Changes to a nanobody against NPY3

The target was Arabidopsis thaliana phototropic-responsive NPH3 family protein NPY3: DWWVEDLAELSIDLFKRVVSTIRRKGGVLPEVIGEALEVYAAKRIPGFMIQNDDNDDEEDVMEQRSLLETLVSMLPSEKQSVSCGFLIKLLKSSVSFECGEEERKELSRRIGEKLEEANVGDLLIRAPEGGETVYDIDIVETLIDEFVTQTEKRDELDCSDDINDSSKANVAKLIDGYLAEISRIETNLSTTKFITIAEKVSTFPRQSHDGVYRAIDMFLKQHPGITKSEKKSSSKLMDCRKLSPEACAHAVQNERLPLRVVVQILFFEQVR

The starting nanobody, numbered sequentially along its chain, was: AVQLQASGGGFVQPGGSLRLSCAASGFTFDNYDMGWFRQAPGKEREFVSAISGSGYSTYYADSVKGRFTISRDNSKNTVYLQMNSLRAEDTATYYCAAQFGWEPSEYDYWGQGTQVTVSS

Here is the predicted structure of the unmutated complex.
């Protein structure tokens, strides 16, 4: 650990050479290499640990871009070597410093492998200036697509179903929460985009659909100008039979929901 | 049964700090927005701070911005209020509250409160 902090004092070129030599020697676990990269990033990339836009020097952006691209190139391939949180911080920095597409694709692939470990706040990544939304929603779609693609491959290989179901359940909960937050924040979020994201995880296991309901309700509340057809399409994302009694009680009084949905909820409560 | 147990109040000198905690049970904590309110003797209850279910969106009354920080730990079913640079006018009973919907003034459940006294 102490040598890890000493390496953070090196120029990026020397750091890369020393770490490459250590890796070739083969006596150091990938997790230790990941730690060295994380400590280096925390010390050498301004604002890496703190979501703060204090650093705005244009010449520094080019230097930080090069440094960041080098660090990404050095990431060990082993899944356990780096945390999802670290990878997401690298992705956020890669957007801020306008890193190349190749580096962003690799980060997205790695994050997709571990997406169940993320928090909603991790997914709130600032969009490039000039966009319609404050947060980059397309990048989150990419992360979800990477997760879905990789879990589909594991399903085909007949890997442990319990592990995959747990990961899917965690990601469903994550994405339900994410949709609620971006619906609250983004006045320009389209119904099409909301539904597209929700459908990517719609078949994943959930203990209840209360999270889906909360996301739908926030979307409806914050976007009162949407059409009846759009309300209907959004409401189909949840299975009324999977709402808790608590969510049902809230929903039957909810004037934002289509009447058909309210009637369905009341019917299922009577039959139960 | 739903329970919201607020704690961490006490006596503190002006300029001091306190951290309030509110432990929740009886509902799926992640699905609820949480808030802090306060009521001084002889005054109406007033909004202090709120935090979304995920913890990302936070809100503060103008009188406490920059001095108070709300946070939550969903693994512990607990919401916190870090109160710094306390002033005499912060003296009040502080209540935590929980809501399922996104209605700023309509909270479903309320805690019993914890007393904060700021005096020299």
């Amino acid at each position: 650990d102490w040598w890890v902090e000493d390496l953070a004092e090196l120029s990026i070129d020397l750091f890369k050479r020393v770490v490459s030599t250590i890796r070739r020697k083969g006596g150091v676990l990938p997790e230790v290499i990941g730690e060295a990269l994380e400590v280096y990033a925390a010390k050498r990339i301004p604002g890496f640990m703190i979501q703060n836009d204090d650093n705005d020097d244009e010449e520094d952006v080019m230097e930080q871009r090069s440094l960041l691209e080098t660090l990404v190139s050095m990431l060990p391939s082993e899944k356990q070597s780096v945390s999802c949180g670290f990878l997401i911080k690298l992705l956020k920095s890669s957007v801020s410093f306008e890193c190349g597409e190749e580096e962003r694709k690799e980060l997205s692939r790695r994050i997709g492998e571990k997406l169940e470990e993320a928090n909603v706040g991790d997914l709130l990544i600032r969009a490039p200036e000039g966009g319609e939304t404050v947060y980059d929603i397309d990048i989150v779609e990419t992360l979800i697509d990477e997760f879905v693609t990789q879990t589909e491959k594991r399903d085909e290989l007949d890997c442990s179903d319990d592990i995959n179901d747990s990961s899917k359940a965690n990601v469903a909960k994550l994405i339900d929460g994410y949709l609620a937050e971006i619906s609250r924040i983004e006045t320009n979020l389209s119904t099409t985009k909301f539904i597209t994201i929700a459908e990517k995880v719609s078949t994943f296991p959930r203990q209840s659909h209360d999270g889906v309901y909360r996301a739908i309700d926030m979307f409806l509340k914050q976007h009162p100008g949407i059409t009846k057809s759009e309300k209907k399409s959004s409401s189909k994302l949840m299975d009324c039979r999977k709402l808790s009694p608590e969510a049902c009680a809230h929903a039957v009084q909810n004037e934002r929901l289509p009447l058909r949905v309210v009637v369905q909820i009341l019917f299922f409560e009577q039959v139960r | 049964a739903v329970q919201l147990q607020a704690s961490g109040g006490g006596f503190v000198q002006p300029g001091g700090s306190l951290r309030l905690s509110c432990a929740a049970s009886g509902f799926t904590f992640d699905n609820y927005d949480m808030g802090w309110f306060r009521q001084a003797p002889g005054k109406e209850r007033e909004f202090v701070s709120a935090i979304s279910g995920s913890g990302y969106s936070t809100y503060y009354a103008d009188s406490v911005k920059g001095r108070f920080t709300i946070s939550r730990d969903n693994s512990k079913n607990t919401v916190y209020l870090q109160m710094n640079s306390l002033r005499a006018e912060d003296t009040a009973t502080y209540y935590c509250a929980a809501q399922f919907g996104w209605e700023p003034s309509e909270y479903d459940y309320w805690g019993q409160g914890t007393q904060v006294t700021v005096s020299s």

All structures and outcomes came from computer prediction, and none from an assay.

1. The A50D+W102Y variant was compared with the starting binder, and its predicted binding was judged equivalent. In CDR3, W102 had rested against target R184 and M218. The smaller tyrosine stayed beside M218 and added hydrogen bonds to target R214, but binder E103 lost its salt bridge to target K221, so gains and losses may have cancelled. Position 50 in CDR2 made no lasting contact either way. Neither change was kept.

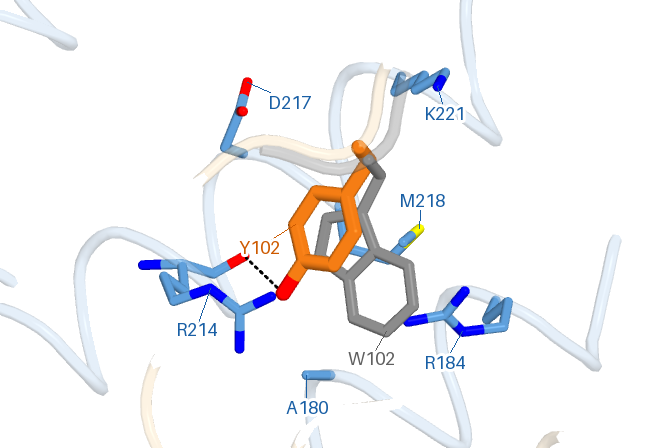
W102Y near target R184, R214, M218 and K221, with the old side chain gray, the new one orange and target residues blue. Throughout, dashed lines are the polar contacts of just the one model drawn; the description keeps to bonds found in a majority of the models.

2. The S57N+F100W variant was predicted to bind far worse. S57 in CDR2 had hydrogen-bonded to target E181, while F100 in CDR3 had nestled among target Y213, R214, A247 and H250. The variant could not be placed reliably, leaving the cause uncertain. Tryptophan may have been too bulky for that site, or asparagine may have disturbed the bonding around E181. Both were dropped.

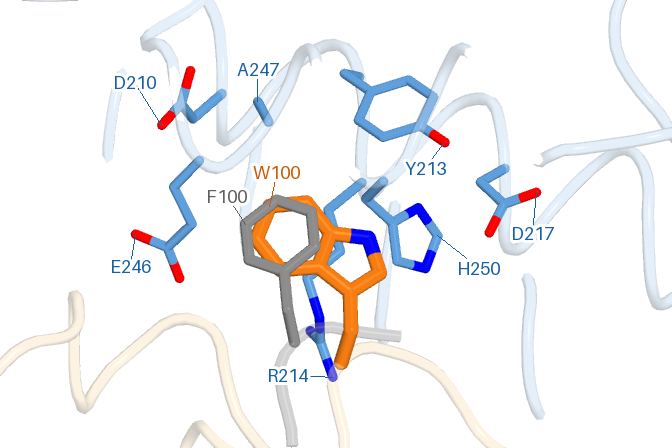
F100W with target Y213, R214, A247 and H250.

3. T28D+Y56W amounted to a predicted upgrade to binding. In CDR1, where threonine had made no persistent contact, D28 brought a negative charge to the edge of target K173. In CDR2, tryptophan kept the tyrosine's contacts with target L124, Y135 and E181, including a hydrogen bond to Y135, and exchanged target I185 for G121. Either charge attraction or the broader ring could have helped. This variant became the running best.

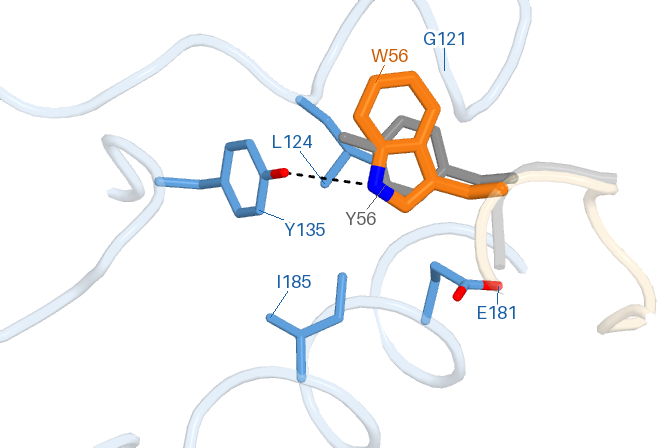
Y56W with target G121, L124, Y135, E181 and I185.

4. With the binder carrying W56Y, the modelled complex was about as stable as before. The restored tyrosine touched less of the target but still hydrogen-bonded to its Y135. Meanwhile, binder D28 formed a salt bridge with target K173, and binder Y59 and Y109 bonded to target R184 and E246, respectively. This suggested that the previous gain owed more to D28 than to tryptophan. The running best retained W56.

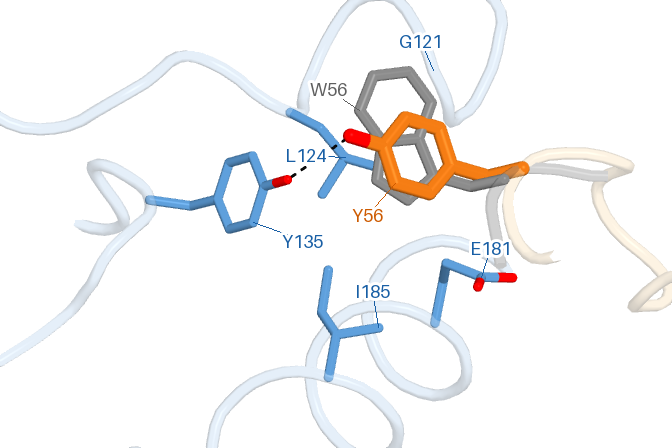
W56Y with target L124, Y135 and E181.

5. Once D28E+A50S+W56Y+W102Y was in the sequence, predicted affinity was higher. The longer E28 hydrogen-bonded to Q207 and S208 in a target loop, despite approaching the like-charged D210. Y102 bonded to the backbone of target R214 and lay along R214, D217 and M218, whereas tryptophan had leaned on M218, K221 and Q222. Y56 touched target I185, S50 had no steady partner, and binder Y59 gained a hydrogen bond to target R184. The added polar bonds plausibly helped, though no single change could be credited. All four entered the running best.

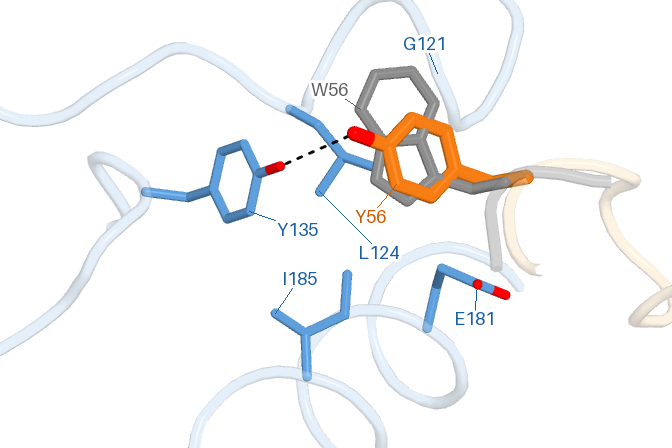
W56Y with target G121, L124, Y135, E181 and I185.

6. The N31K+G101S variant was set against the running best, and its predicted binding was judged far worse. N31 in CDR1 had touched target D210 and bonded through its backbone to target R214, while G101 in CDR3 had grazed target R214 and H250. No dependable arrangement emerged for the variant. Lysine might have been repelled by R214, or serine might have crowded a turn that needed glycine. Neither was retained.

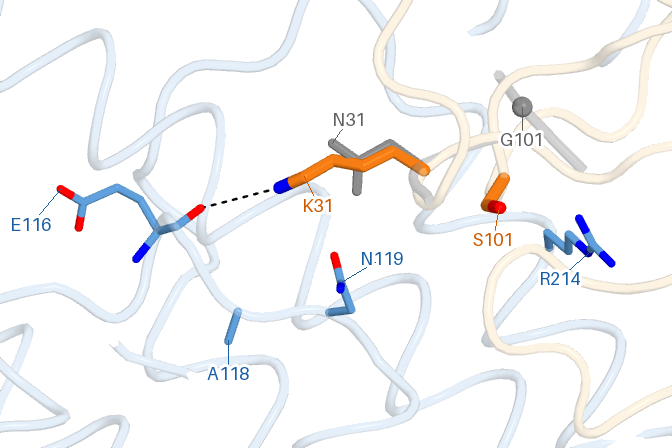
N31K+G101S, with the old binder laid onto the new pose, and target E116, A118, N119 and R214.

7. The G53S+Y56W variant bound about equally, according to the prediction. Serine gave CDR2 a hydrogen bond to target R214 that glycine had lacked. Tryptophan lay against target Y135 but gave up the tyrosine's hydrogen bond to it. Even with a new salt bridge between binder E28 and target K173, the exchange brought no clear benefit, and the running best stood.

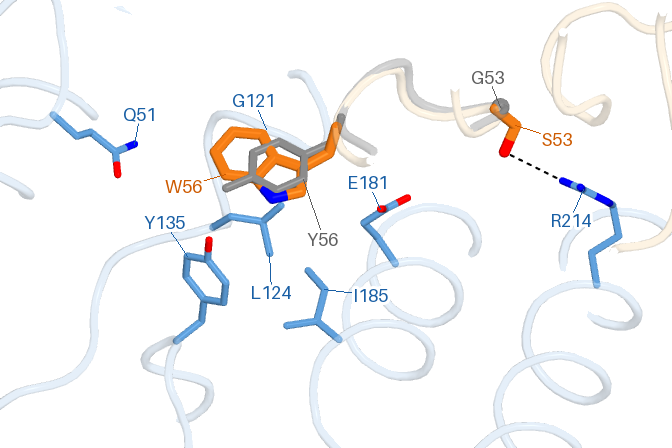
G53S+Y56W with target L124, Y135, E181 and R214.

8. Y56W alone counted as a neutral change for predicted binding. The larger ring again traded a hydrogen bond to target Y135 and contact with I185 for packing against Y135, while binder Y102 reached target R184. This partly hydrophobic patch seemed to accept either aromatic residue. Y56 stayed in the running best.

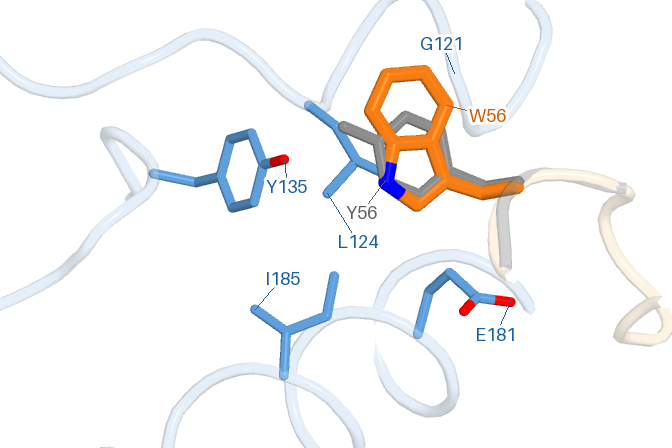
Y56W beside target G121, L124, Y135 and I185.

9. When the binder acquired G35N+D108Q, the complex was expected to be as stable as before. Position 35 in CDR1 remained without a target partner, and Q108 in CDR3 only brushed target E246, which aspartate had not engaged. Binder E106 and Y109 gained hydrogen bonds to target H250 and E246, respectively, perhaps offset by the loss of the bond from binder Y59 to target R184. The pair was set aside.

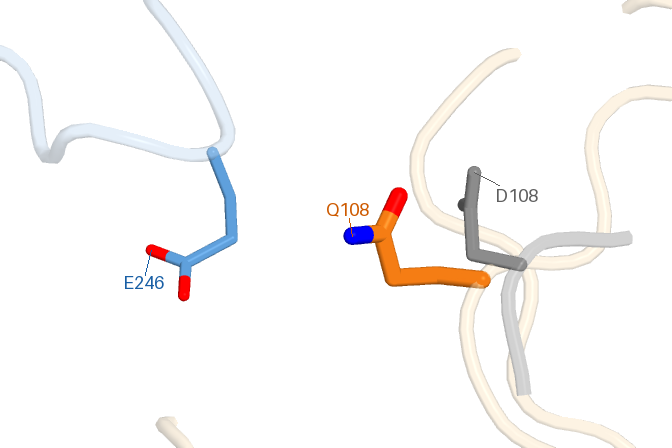
D108Q beside target E246.

10. With D62T+N77K in the sequence, computed affinity was essentially unchanged. Both positions lay in the framework and had no sustained contact with the target before or after, which probably explained why altering their charge mattered so little. Neither change was carried forward.

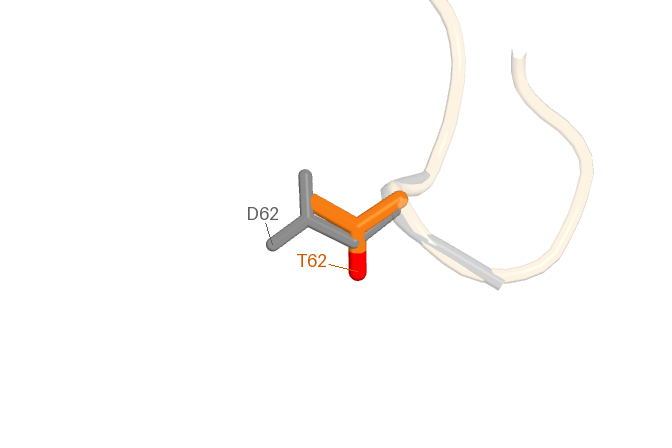
D62T, with no target residue near enough to be drawn.

11. The Y56W+D108R variant was weighed against the running best, and its predicted binding was judged slightly better. R108 replaced a negative charge with a positive one at the fringe of target E246, and binder Y32 in CDR1 now packed against and hydrogen-bonded to that glutamate. W56 lay against target G121, L124, Y135 and E181. Since Y56W alone had been neutral, the small gain probably depended on arginine, by itself or together with tryptophan. Both joined the running best.

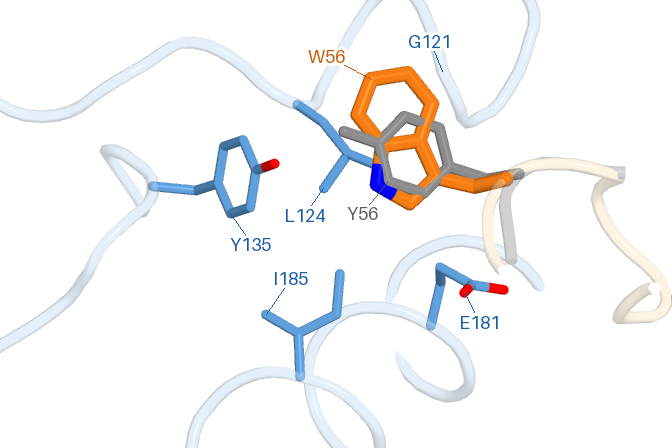
Y56W among target G121, L124, Y135 and E181.

12. The E28D+G53S variant was predicted to bind about equally. Shortening residue 28 removed its close approach to the like-charged target D210 but left it without a regular partner. S53 again hydrogen-bonded to target R214. Both shifts looked favorable, so the contacts did not explain the absence of a gain. The running best was unchanged.

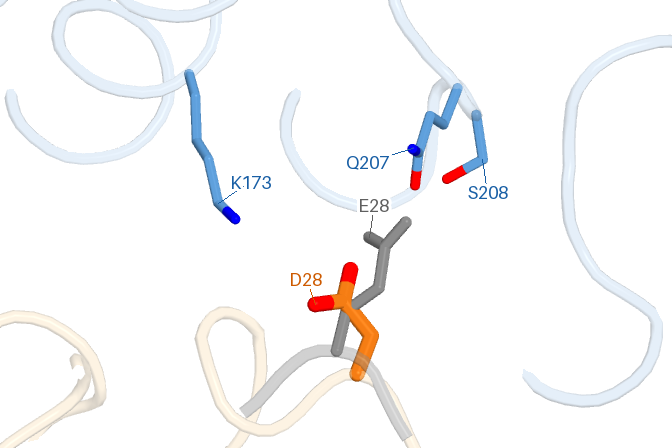
E28D with target K173, Q207 and S208.

13. Y32N+E103W represented a large downgrade to predicted binding. Asparagine lost the tyrosine's hold on target E246. In CDR3, tryptophan spread over target M218, K221, Q222 and R256 but could not replace the glutamate's salt bridges to K221 and R256. The loop also appeared to shift: binder F100 lost its contact with target Y213 and its backbone bond to R214, while binder Y102 moved against target Y213 and H250. The new packing apparently failed to make up for these losses, though either change could have been responsible. Both were discarded.

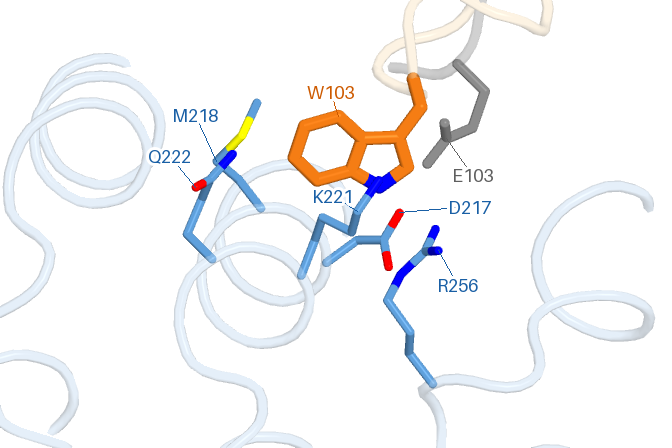
E103W with target M218, K221, Q222 and R256.

14. After the binder took on S54F+W56A+E106S, the modelled complex was about as stable as before. Alanine surrendered the ring's contacts with target G121, L124 and Y135, while F54, also in CDR2, extended the serine's packing on target V120 to G177 and E181. Side-chain hydrogen bonds from binder S54 and S57 to E181 gave way to backbone bonds from residues 54 to 56. In CDR3, S106 lost the glutamate's bond to target H250. The new ring and backbone bonds may have compensated for the losses. None of the changes was kept.

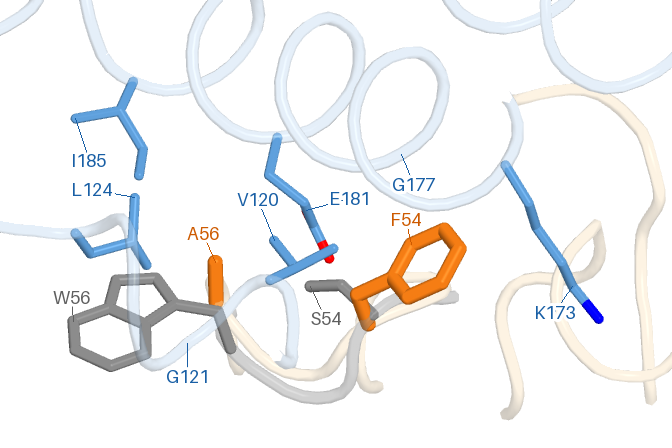
S54F+W56A with target V120, G121, L124, G177 and E181.

The best design came from round 11, carried T28E+A50S+Y56W+W102Y+D108R, and was predicted to bind far better than the start: AVQLQASGGGFVQPGGSLRLSCAASGFEFDNYDMGWFRQAPGKEREFVSSISGSGWSTYYADSVKGRFTISRDNSKNTVYLQMNSLRAEDTATYYCAAQFGYEPSEYRYWGQGTQVTVSS

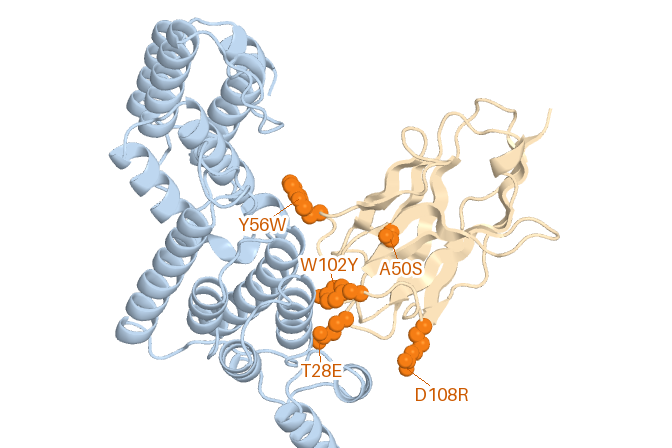
The final complex, with the target pale blue, the binder pale orange and the side chains that differ from the start as orange spheres.

The predictions favored a binder that matched this target's charges and set aromatic rings between them. Acidic binder residues met basic target residues: D30 with K173, D33 with R184 and R214, and E103 with K221 and R256. Binder serines 52, 54 and 57 offered hydroxyls to target E181, as binder Y32 and Y109 did to target E246. Binder F100 sat beside target Y213 and H250, and Y102 lay along the target helix bearing R214. Position 56 accepted tyrosine or tryptophan, and even alanine in a variant with a ring at 54. An acidic residue at 28 and arginine at 108 appeared helpful, although each arrived with other changes.

The predictions strongly disfavored S57N+F100W, N31K+G101S and Y32N+E103W. Because those pairs were never separated, they argued for preserving all six positions, and in particular for caution about adding bulk at 100 and 101, placing a positive charge near target R214, or trading the salt bridges of binder E103 for hydrophobic packing.